The target is the Ig-like domain of mouse mucosal addressin cell adhesion molecule 1.

Target sequence: AFPDQLVVSPEFLVPGQDQVVSCTAHNIWPADPNSLSFALLLGEQRLEGAQALEPEQEEEIQEAEGTPLFRMTQRWRLPSLGTPAPPALHCQVTMQLPKLVLTHRKEIPVLQSQTSPK

Starting binder: HIIIKILYMERKDAKKELYKWMKEQKYKIYLYYKKKMKKGGRKKQFKKLIRHLKQAQKDFRYYLRELNRQYDARIKRAKKIIKAAA

Structure prediction before any mutation:
């Protein structure tokens, strides 16, 4: 299928924490990991300092009417996001087909302020 | 203009490649369910196969529309460049 369904975890990021971000593409068929690639973006560029972990491919449980057979998850260990923190990052998945490249993005909001004492 | 004709031919060739790939995907879907039918539940697996092929055909129509859209944009840009050079 096509990569128009992305799930991110966590749903939002907290600046200054050592965090791992995951991005999961659902409804994958065929199960060819080489046709999909993931990127963690800041604006239009890859986030510098993000450490990509090994991607995982899992077979989805086929409940009654399951059309998708696989899901793929890419995870990153984040660097410090700096100060001021950006408003959001994006997970992008790219599917390479013969003579056609398709992309989809999912926003990951970044909390802009921490409650400090007073 | 010869550049525009080349782009139209490239689009035609790209569609042929995509159609070939689409046929391969339908065959892979068929093989997946054929293996499951050997393990039992043939009627249930056949219904799943039909649903999967229908969804795949819907996806394939989307891919073809996106291919056309991307080539239309390339052709429009090429026409603009040719007009500016004249």
């Amino acid at each position: 299928a096509f990569p128009d369904q992305l799930v991110v975890s966590p749903e939002f990021l907290v600046p200054g924490q050592d965090q791992v971000v995951s991005c999961t593409a659902h409804n994958i068929w065929p199960a060819d990991p080489n046709s999909l690639s993931f990127a963690l973006l800041l604006g239009e560029q890859r986030l510098e300092g993000a450490q990509a972990l090994e991607p995982e491919q899992e077979e989805e449980i086929q409940e009654a009417e399951g059309t998708p057979l696989f899901r793929m998850t890419q995870r990153w260990r984040l660097p410090s996001l700096g100060t001021p923190a950006p408003p959001a990052l994006h997970c992008q998945v790219t599917m390479q087909l013969p003579k056609l490249v398709l992309t989809h993005r999912k926003e990951i909001p970044v909390l802009q302020s921490q409650t400090s004492p007073k | 203009h010869i550049i525009i004709k080349i782009l139209y031919m490239e689009r035609k060739d790209a569609k042929k490649e995509l159609y070939k790939w689409m046929k391969e995907q339908k065959y892979k879907i068929y093989l997946y369910y054929k293996k499951k039918m050997k393990k039992g539940g043939r009627k249930k697996q056949f219904k799943k196969l039909i649903r999967h092929l229908k969804q795949a055909q819907k996806d394939f129509r989307y891919y073809l529309r996106e291919l056309n859209r991307q080539y239309d944009a390339r052709i429009k840009r090429a026409k603009k460049i040719i007009k500016a050079a004249a």

All structures and binding outcomes here are computer predictions rather than measurements.

Problem: In the binder, Ala14 touches target Lys99, and Asp59 touches target Ala1. Determine whether a candidate with Ala14 to Glu and Asp59 to Met retains, exceeds or falls short of the starting design's binding.

Solution: It is predicted to fall short, so the start remains the parent sequence. No reliable bound arrangement emerges to explain why.

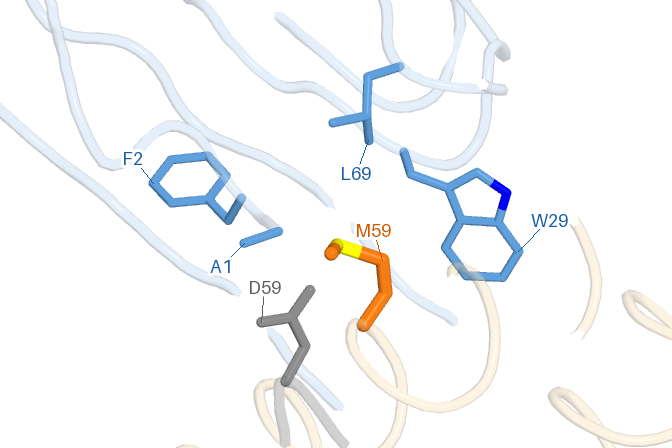
Asp59 to Met beside target Ala1, Phe2 and Trp29, with the old side chain gray, the new orange and the target blue. In every panel, a dashed line is a polar contact in that particular model; the text goes by what most predictions agree on, which may be fewer bonds.

Problem: Lys28 grazes target Trp29, Ile29 rests on it, and Glu66 meets target Leu100 and Leu102. Would a candidate with Lys28 to Tyr, Ile29 to Tyr and Glu66 to Ile bind the target better or worse than the parent sequence?

Solution: Worse, as modelled. Tyr29 adds contacts, including a hydrogen bond to target Ala31's backbone, but the binder shifts and Leu67 leaves target Leu100. The displacement may outweigh the gains.

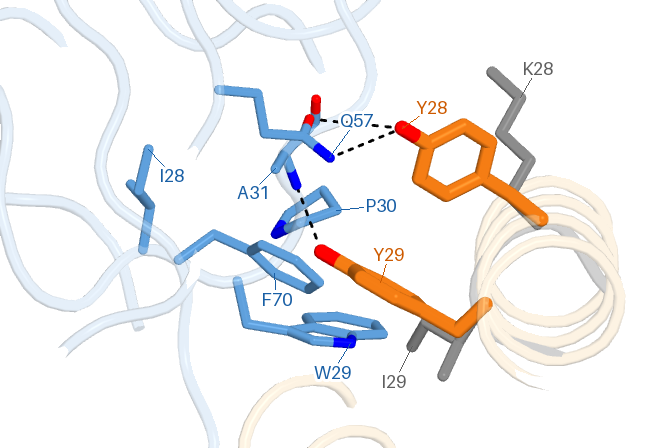
Ile29 to Tyr and Lys28 to Tyr near target Trp29, Pro30 and Ala31.

Problem: Trp21 lies against target Leu97 and Pro98. Glu17 brushes target Pro98 and Lys99, and Tyr62 skims target Phe2 and Leu102. Would Glu17 to Ile, Trp21 to Leu and Tyr62 to Met hurt binding?

Solution: Yes, a large loss is predicted, with no dependable placement. Removing tryptophan's broad ring is a plausible cause.

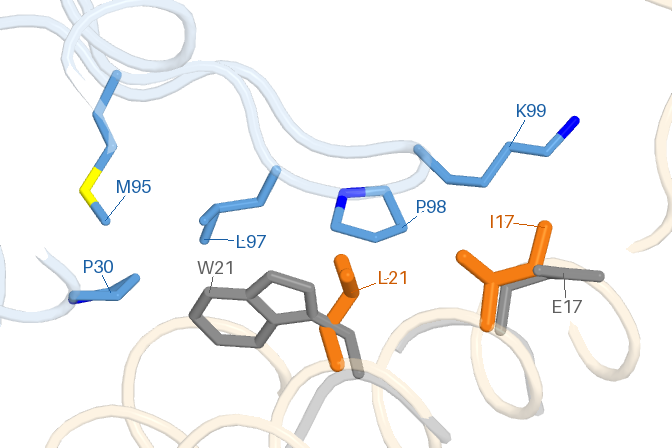
Trp21 to Leu and Glu17 to Ile near target Leu97, Pro98 and Lys99.

Problem: Gln25 touches target Pro30, Glu66 target Leu100 and Leu102, and Leu67 target Leu100. In your view, do Gln25 to Ser, Glu66 to Asp and Leu67 to Tyr improve binding?

Solution: No, predicted binding is much worse, and the binder's position is uncertain. The shorter serine and aspartate may fail to reach their partners.

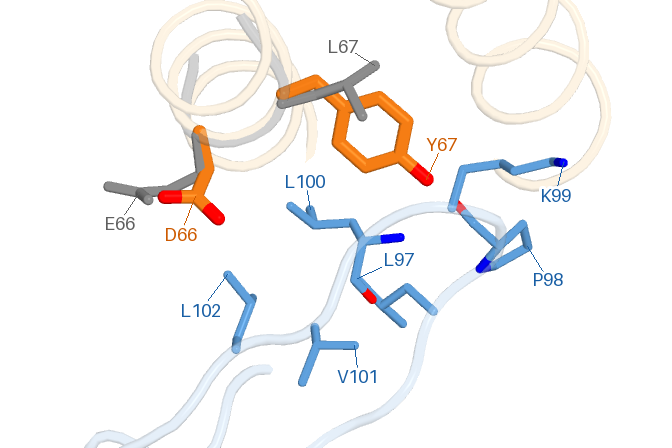
Leu67 to Tyr and Glu66 to Asp near target Leu100 and Leu102.

Problem: Ile29 meets target Trp29, and Glu66 spans target Leu100 and Leu102. Do Ile29 to Trp and Glu66 to Ile weaken or strengthen binding?

Solution: They weaken predicted binding. The new tryptophan touches target Trp29 and Phe70, but binder Tyr32 and His52 lose target Trp29, and Ile66 keeps only Leu102. Added bulk seems to displace existing packing.

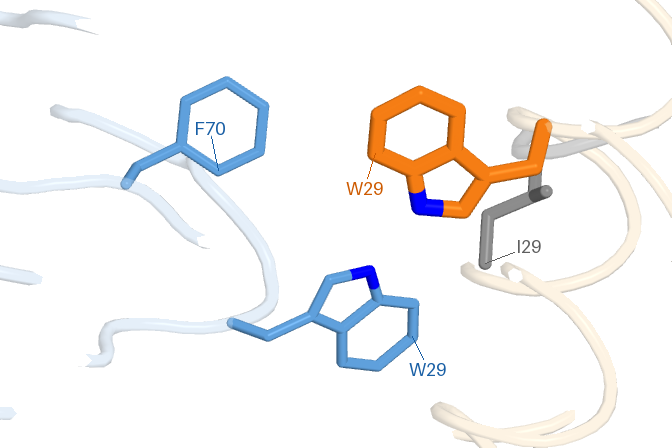
Ile29 to Trp near target Trp29 and Phe70.

Problem: Ala14 touches target Lys99, Ile29 touches target Trp29, and Gln70 hydrogen-bonds to target Val101's backbone. Determine whether Ala14 to Glu, Ile29 to Thr and Gln70 to Met preserve binding.

Solution: The candidate is predicted to fall far short, without a convincing docked structure. Methionine cannot replace glutamine's hydrogen bond, which may contribute.

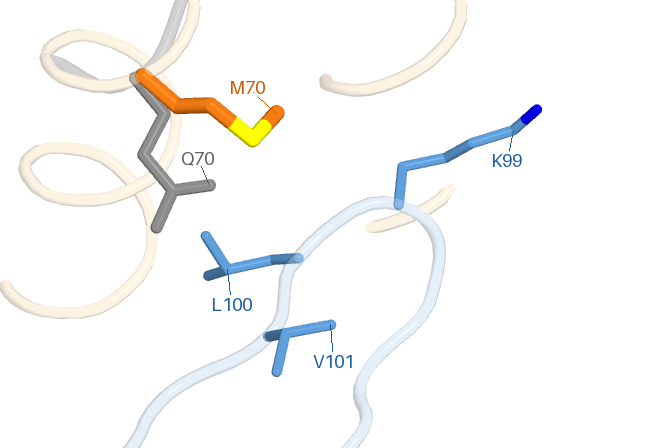
Gln70 to Met near target Leu100 and Val101.

Problem: Tyr32 meets target Trp29, and Leu67 target Leu100. Tyr63 contacts target Phe2, Leu97 and Leu102, hydrogen-bonding to Phe2's backbone. Would a candidate with Tyr32 to Phe, Tyr63 to Leu and Leu67 to Phe bind better or worse?

Solution: Worse than the parent sequence, by prediction. Its contacts are unresolved, though leucine lacks both the ring and the hydroxyl of Tyr63.

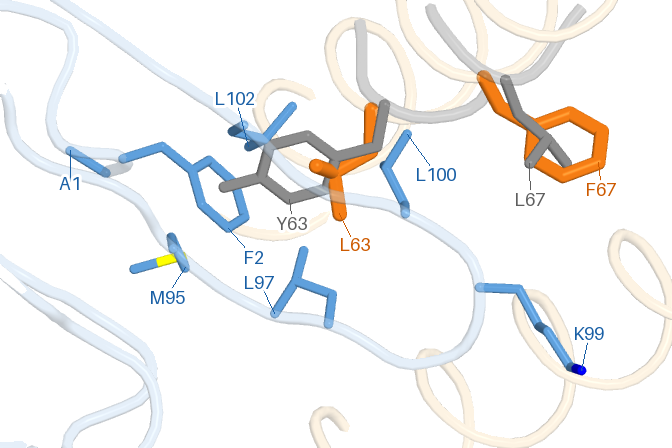
Tyr63 to Leu and Leu67 to Phe near target Phe2, Leu97 and Leu100.

Problem: Gln25 rests on target Pro30, and Ile29 on target Trp29. Would Gln25 to Ile and Ile29 to Leu hurt binding?

Solution: Yes, they are expected to hurt. Without a trustworthy placement, the reason stays open.

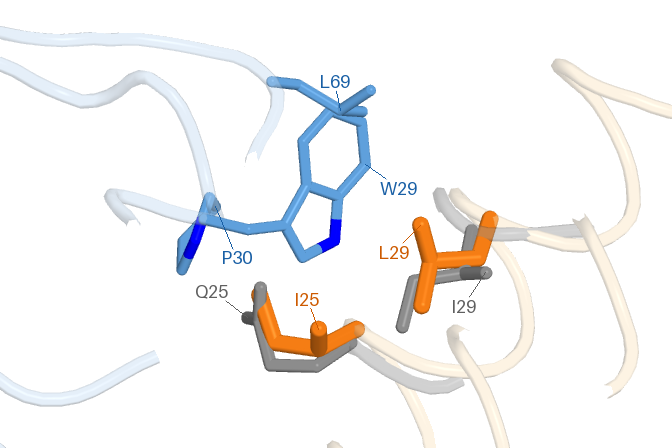
Gln25 to Ile and Ile29 to Leu near target Trp29 and Pro30.

Problem: Leu49 has no lasting target contact, while Asp59 touches target Ala1. Do you think Leu49 to Met and Asp59 to Ser make the binder stick better?

Solution: Yes, predicted binding improves greatly, and this becomes the parent sequence. Ser59 hydrogen-bonds to Ala1's backbone and touches target Trp29, which trades binder Ile29, Tyr32 and His52 for Trp21, Met22 and Gln25. A small, uncharged residue probably lets that ring settle, although Met49 may contribute.

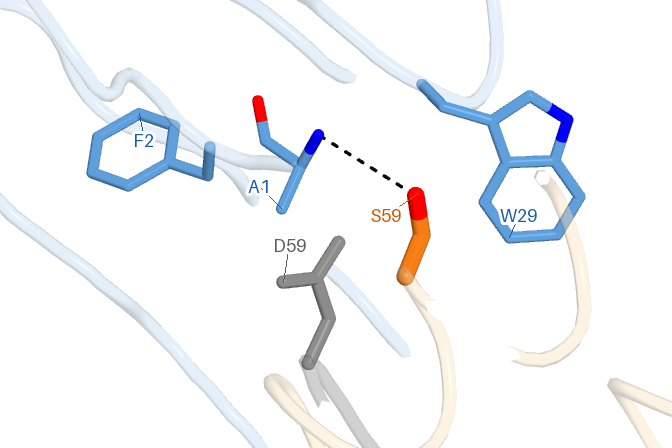
Asp59 to Ser near target Ala1, Phe2 and Trp29.

Problem: Tyr8 lacks a consistent target partner, Met22 touches target Trp29, and Gln55 meets target Pro68 and Leu69. Do Tyr8 to Arg, Met22 to Phe and Gln55 to Val weaken or strengthen binding?

Solution: They strengthen computed binding, and all enter the parent sequence. The partners are unchanged, so phenylalanine and valine may simply suit these nonpolar surfaces better.

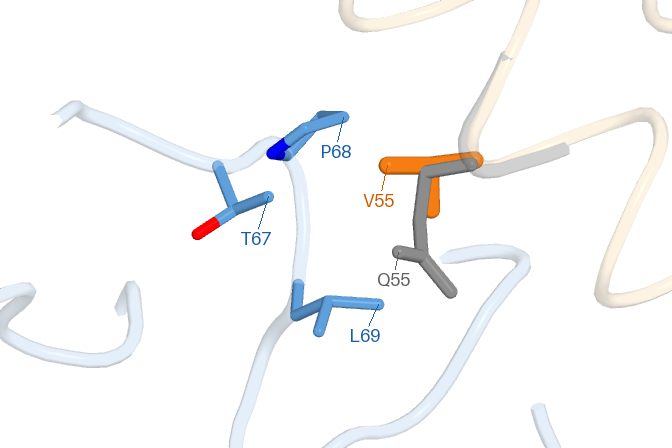
Gln55 to Val near target Pro68 and Leu69.

Problem: Trp21 contacts target Trp29, Pro30, Leu97 and Pro98. Tyr63 nestles among target Ala1, Phe2, Trp29, Leu97, Leu100 and Leu102, hydrogen-bonding to the Phe2 and Trp29 backbones. Determine whether Trp21 to Tyr with Tyr63 to Ile retains the parent sequence's binding.

Solution: It falls far short in the prediction. The binder shifts, Tyr21 keeps only the prolines, and Ile63 only Leu97 and Leu102. Lost aromatic surface and hydrogen bonds are likely responsible.

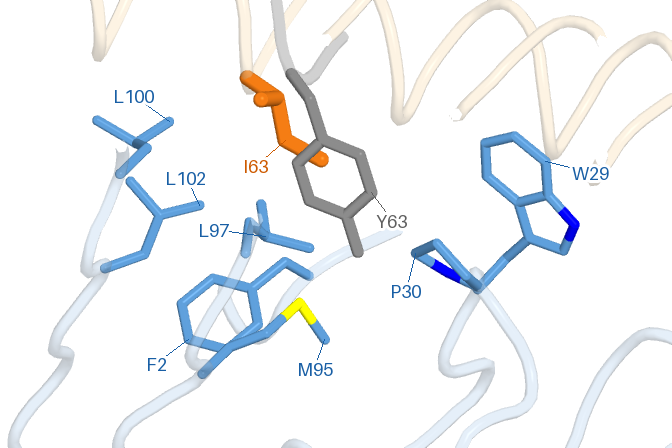
Tyr63 to Ile near target Phe2, Trp29, Leu97 and Leu102.

Problem: Ile29 now only grazes target Trp29, while Ser59 bonds to target Ala1, and Tyr63 to target Phe2 and Trp29. Would a candidate with Ile29 to Trp, Ser59 to Phe and Tyr63 to Val hold the target more or less tightly than the parent sequence?

Solution: Less tightly, as computed. The new tryptophan meets target Trp29, and Phe59 reaches target Phe2, Trp29 and Leu102, but Val63 touches only target Leu97. The new packing apparently cannot repay the lost hydrogen bonds.

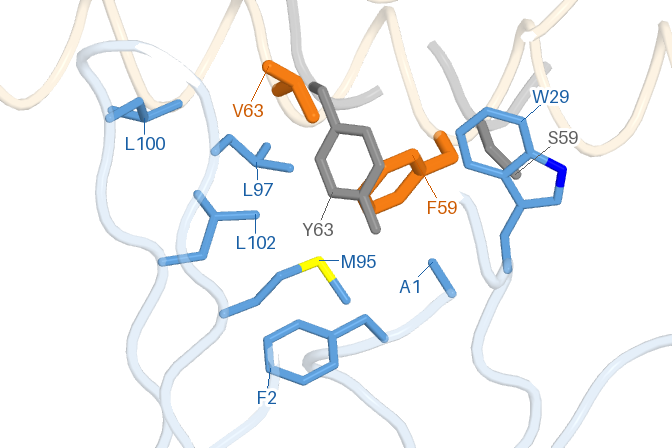
Tyr63 to Val and Ser59 to Phe near target Phe2, Trp29 and Leu102.

Problem: Val55 touches target Pro68 and Leu69, Ser59 touches target Ala1 and Trp29, and Ala73 has no regular partner. Would Val55 to Gln, Ser59 to Ile and Ala73 to Glu hurt binding?

Solution: Yes, they are predicted to hurt. Gln55 loses Pro68, while Ile59 keeps its neighbors without the hydrogen bond to Ala1. Either loss could matter.

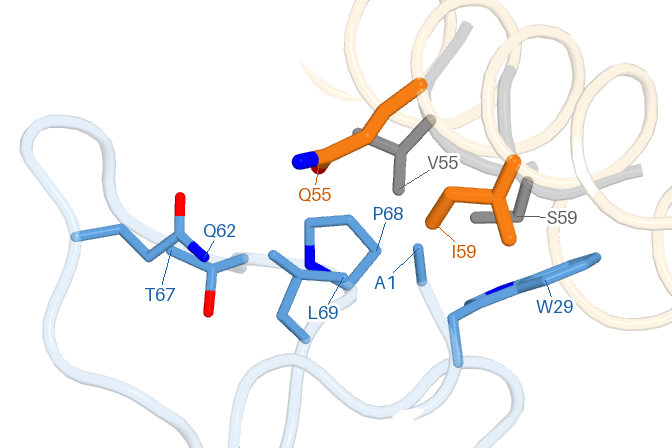
Val55 to Gln and Ser59 to Ile near target Ala1, Trp29 and Pro68.

Problem: Leu18 skims target Leu97, Pro98 and Leu100, His52 meets target Pro68, and Tyr63 bonds to target Phe2 and Trp29. Would you expect Leu18 to Tyr, His52 to Trp and Tyr63 to Leu to improve binding?

Solution: No, modelled binding is much worse. Tyr18 bonds to Pro98's backbone and Trp52 finds target Thr67 and Leu69, but Leu63 holds only target Leu100. Binder Asp13 and Glu17 also release target Lys99, probably compounding the loss.

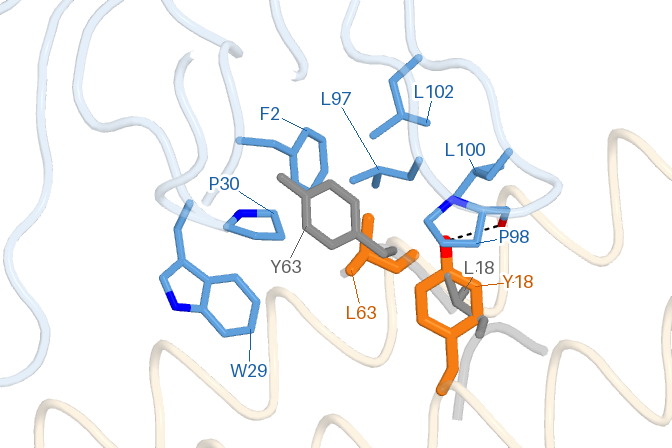
Tyr63 to Leu and Leu18 to Tyr near target Phe2, Pro98 and Leu100.

Problem: His52 touches target Pro68, Tyr62 covers target Ala1 and Phe2, and Gln70 bonds to target Val101. Do His52 to Arg, Tyr62 to Ile and Gln70 to Glu weaken or strengthen binding?

Solution: They weaken predicted binding. Arg52 gains a salt bridge to target Glu59, but Ile62 loses Phe2 and Glu70 disengages, perhaps because glutamate cannot donate a hydrogen bond as glutamine can.

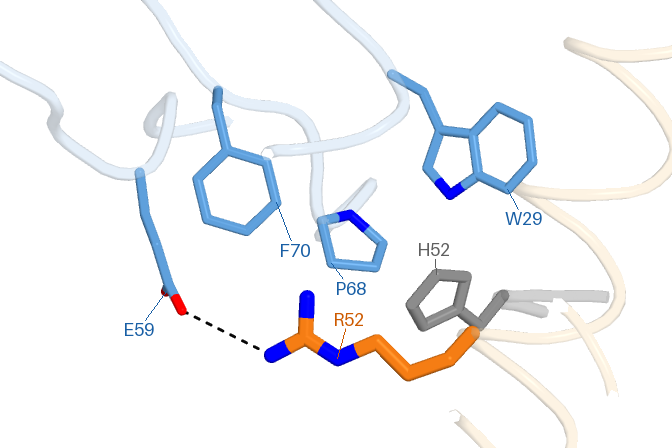
His52 to Arg near target Glu59 and Pro68.

Problem: Glu17 touches target Lys99, Trp21 spans target Trp29, Pro30, Leu97 and Pro98, and His52 meets target Pro68. Determine whether a candidate with Glu17 to Asp, Trp21 to Phe and His52 to Leu matches, exceeds or trails the parent sequence.

Solution: It is predicted to trail badly. Asp17 forms a salt bridge with Lys99 as binder Asp13 loses its own, Leu52 adds target Leu69, and Phe21 misses target Trp29. The smaller ring may be unable to span the site.

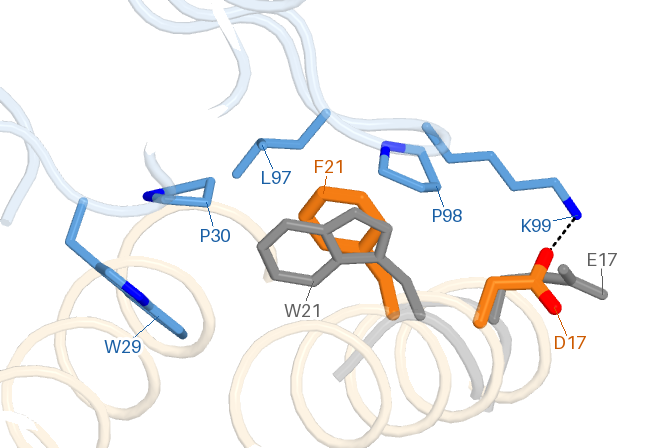
Trp21 to Phe and Glu17 to Asp near target Trp29, Pro98 and Lys99.

The best design, with far better predicted binding than the start, carries Tyr8 to Arg, Met22 to Phe, Leu49 to Met, Gln55 to Val and Asp59 to Ser.

Final sequence: HIIIKILRMERKDAKKELYKWFKEQKYKIYLYYKKKMKKGGRKKQFKKMIRHLKVAQKSFRYYLRELNRQYDARIKRAKKIIKAAA

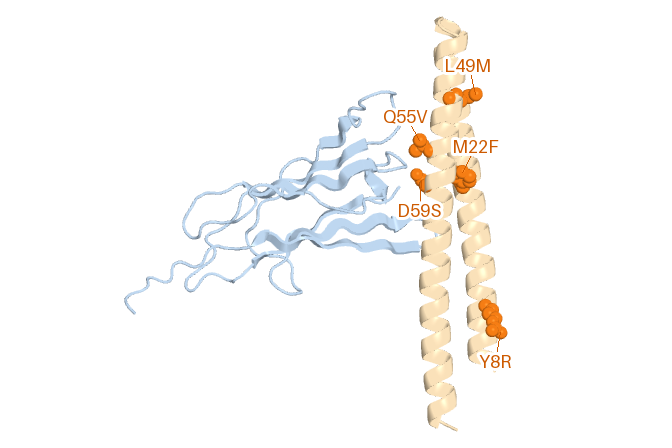
The final complex, with the target pale blue, the binder pale orange and side chains that differ from the start as orange spheres.

Because the substitutions come in groups, individual preferences are inferences. The predictions favor large aromatics at the binder's center: Trp21 to link target Trp29 with Leu97 and Pro98, and Tyr63 to pack among target leucines while hydrogen-bonding to backbone. They favor small, polar Ser59 beside target Ala1, aromatic Phe22 against target Trp29, and compact, nonpolar Val55 on target Pro68 and Leu69. At the edges, the favored design keeps Gln70's bond to target Val101 and salt bridges from Asp13 to target Lys99 and Arg51 to target Glu65.

The predictions disfavor smaller residues at binder positions 21 and 63, bulk at 29 or 59, and replacing Glu66 or Gln70. New peripheral contacts do not appear to compensate for losing central packing or backbone hydrogen bonds.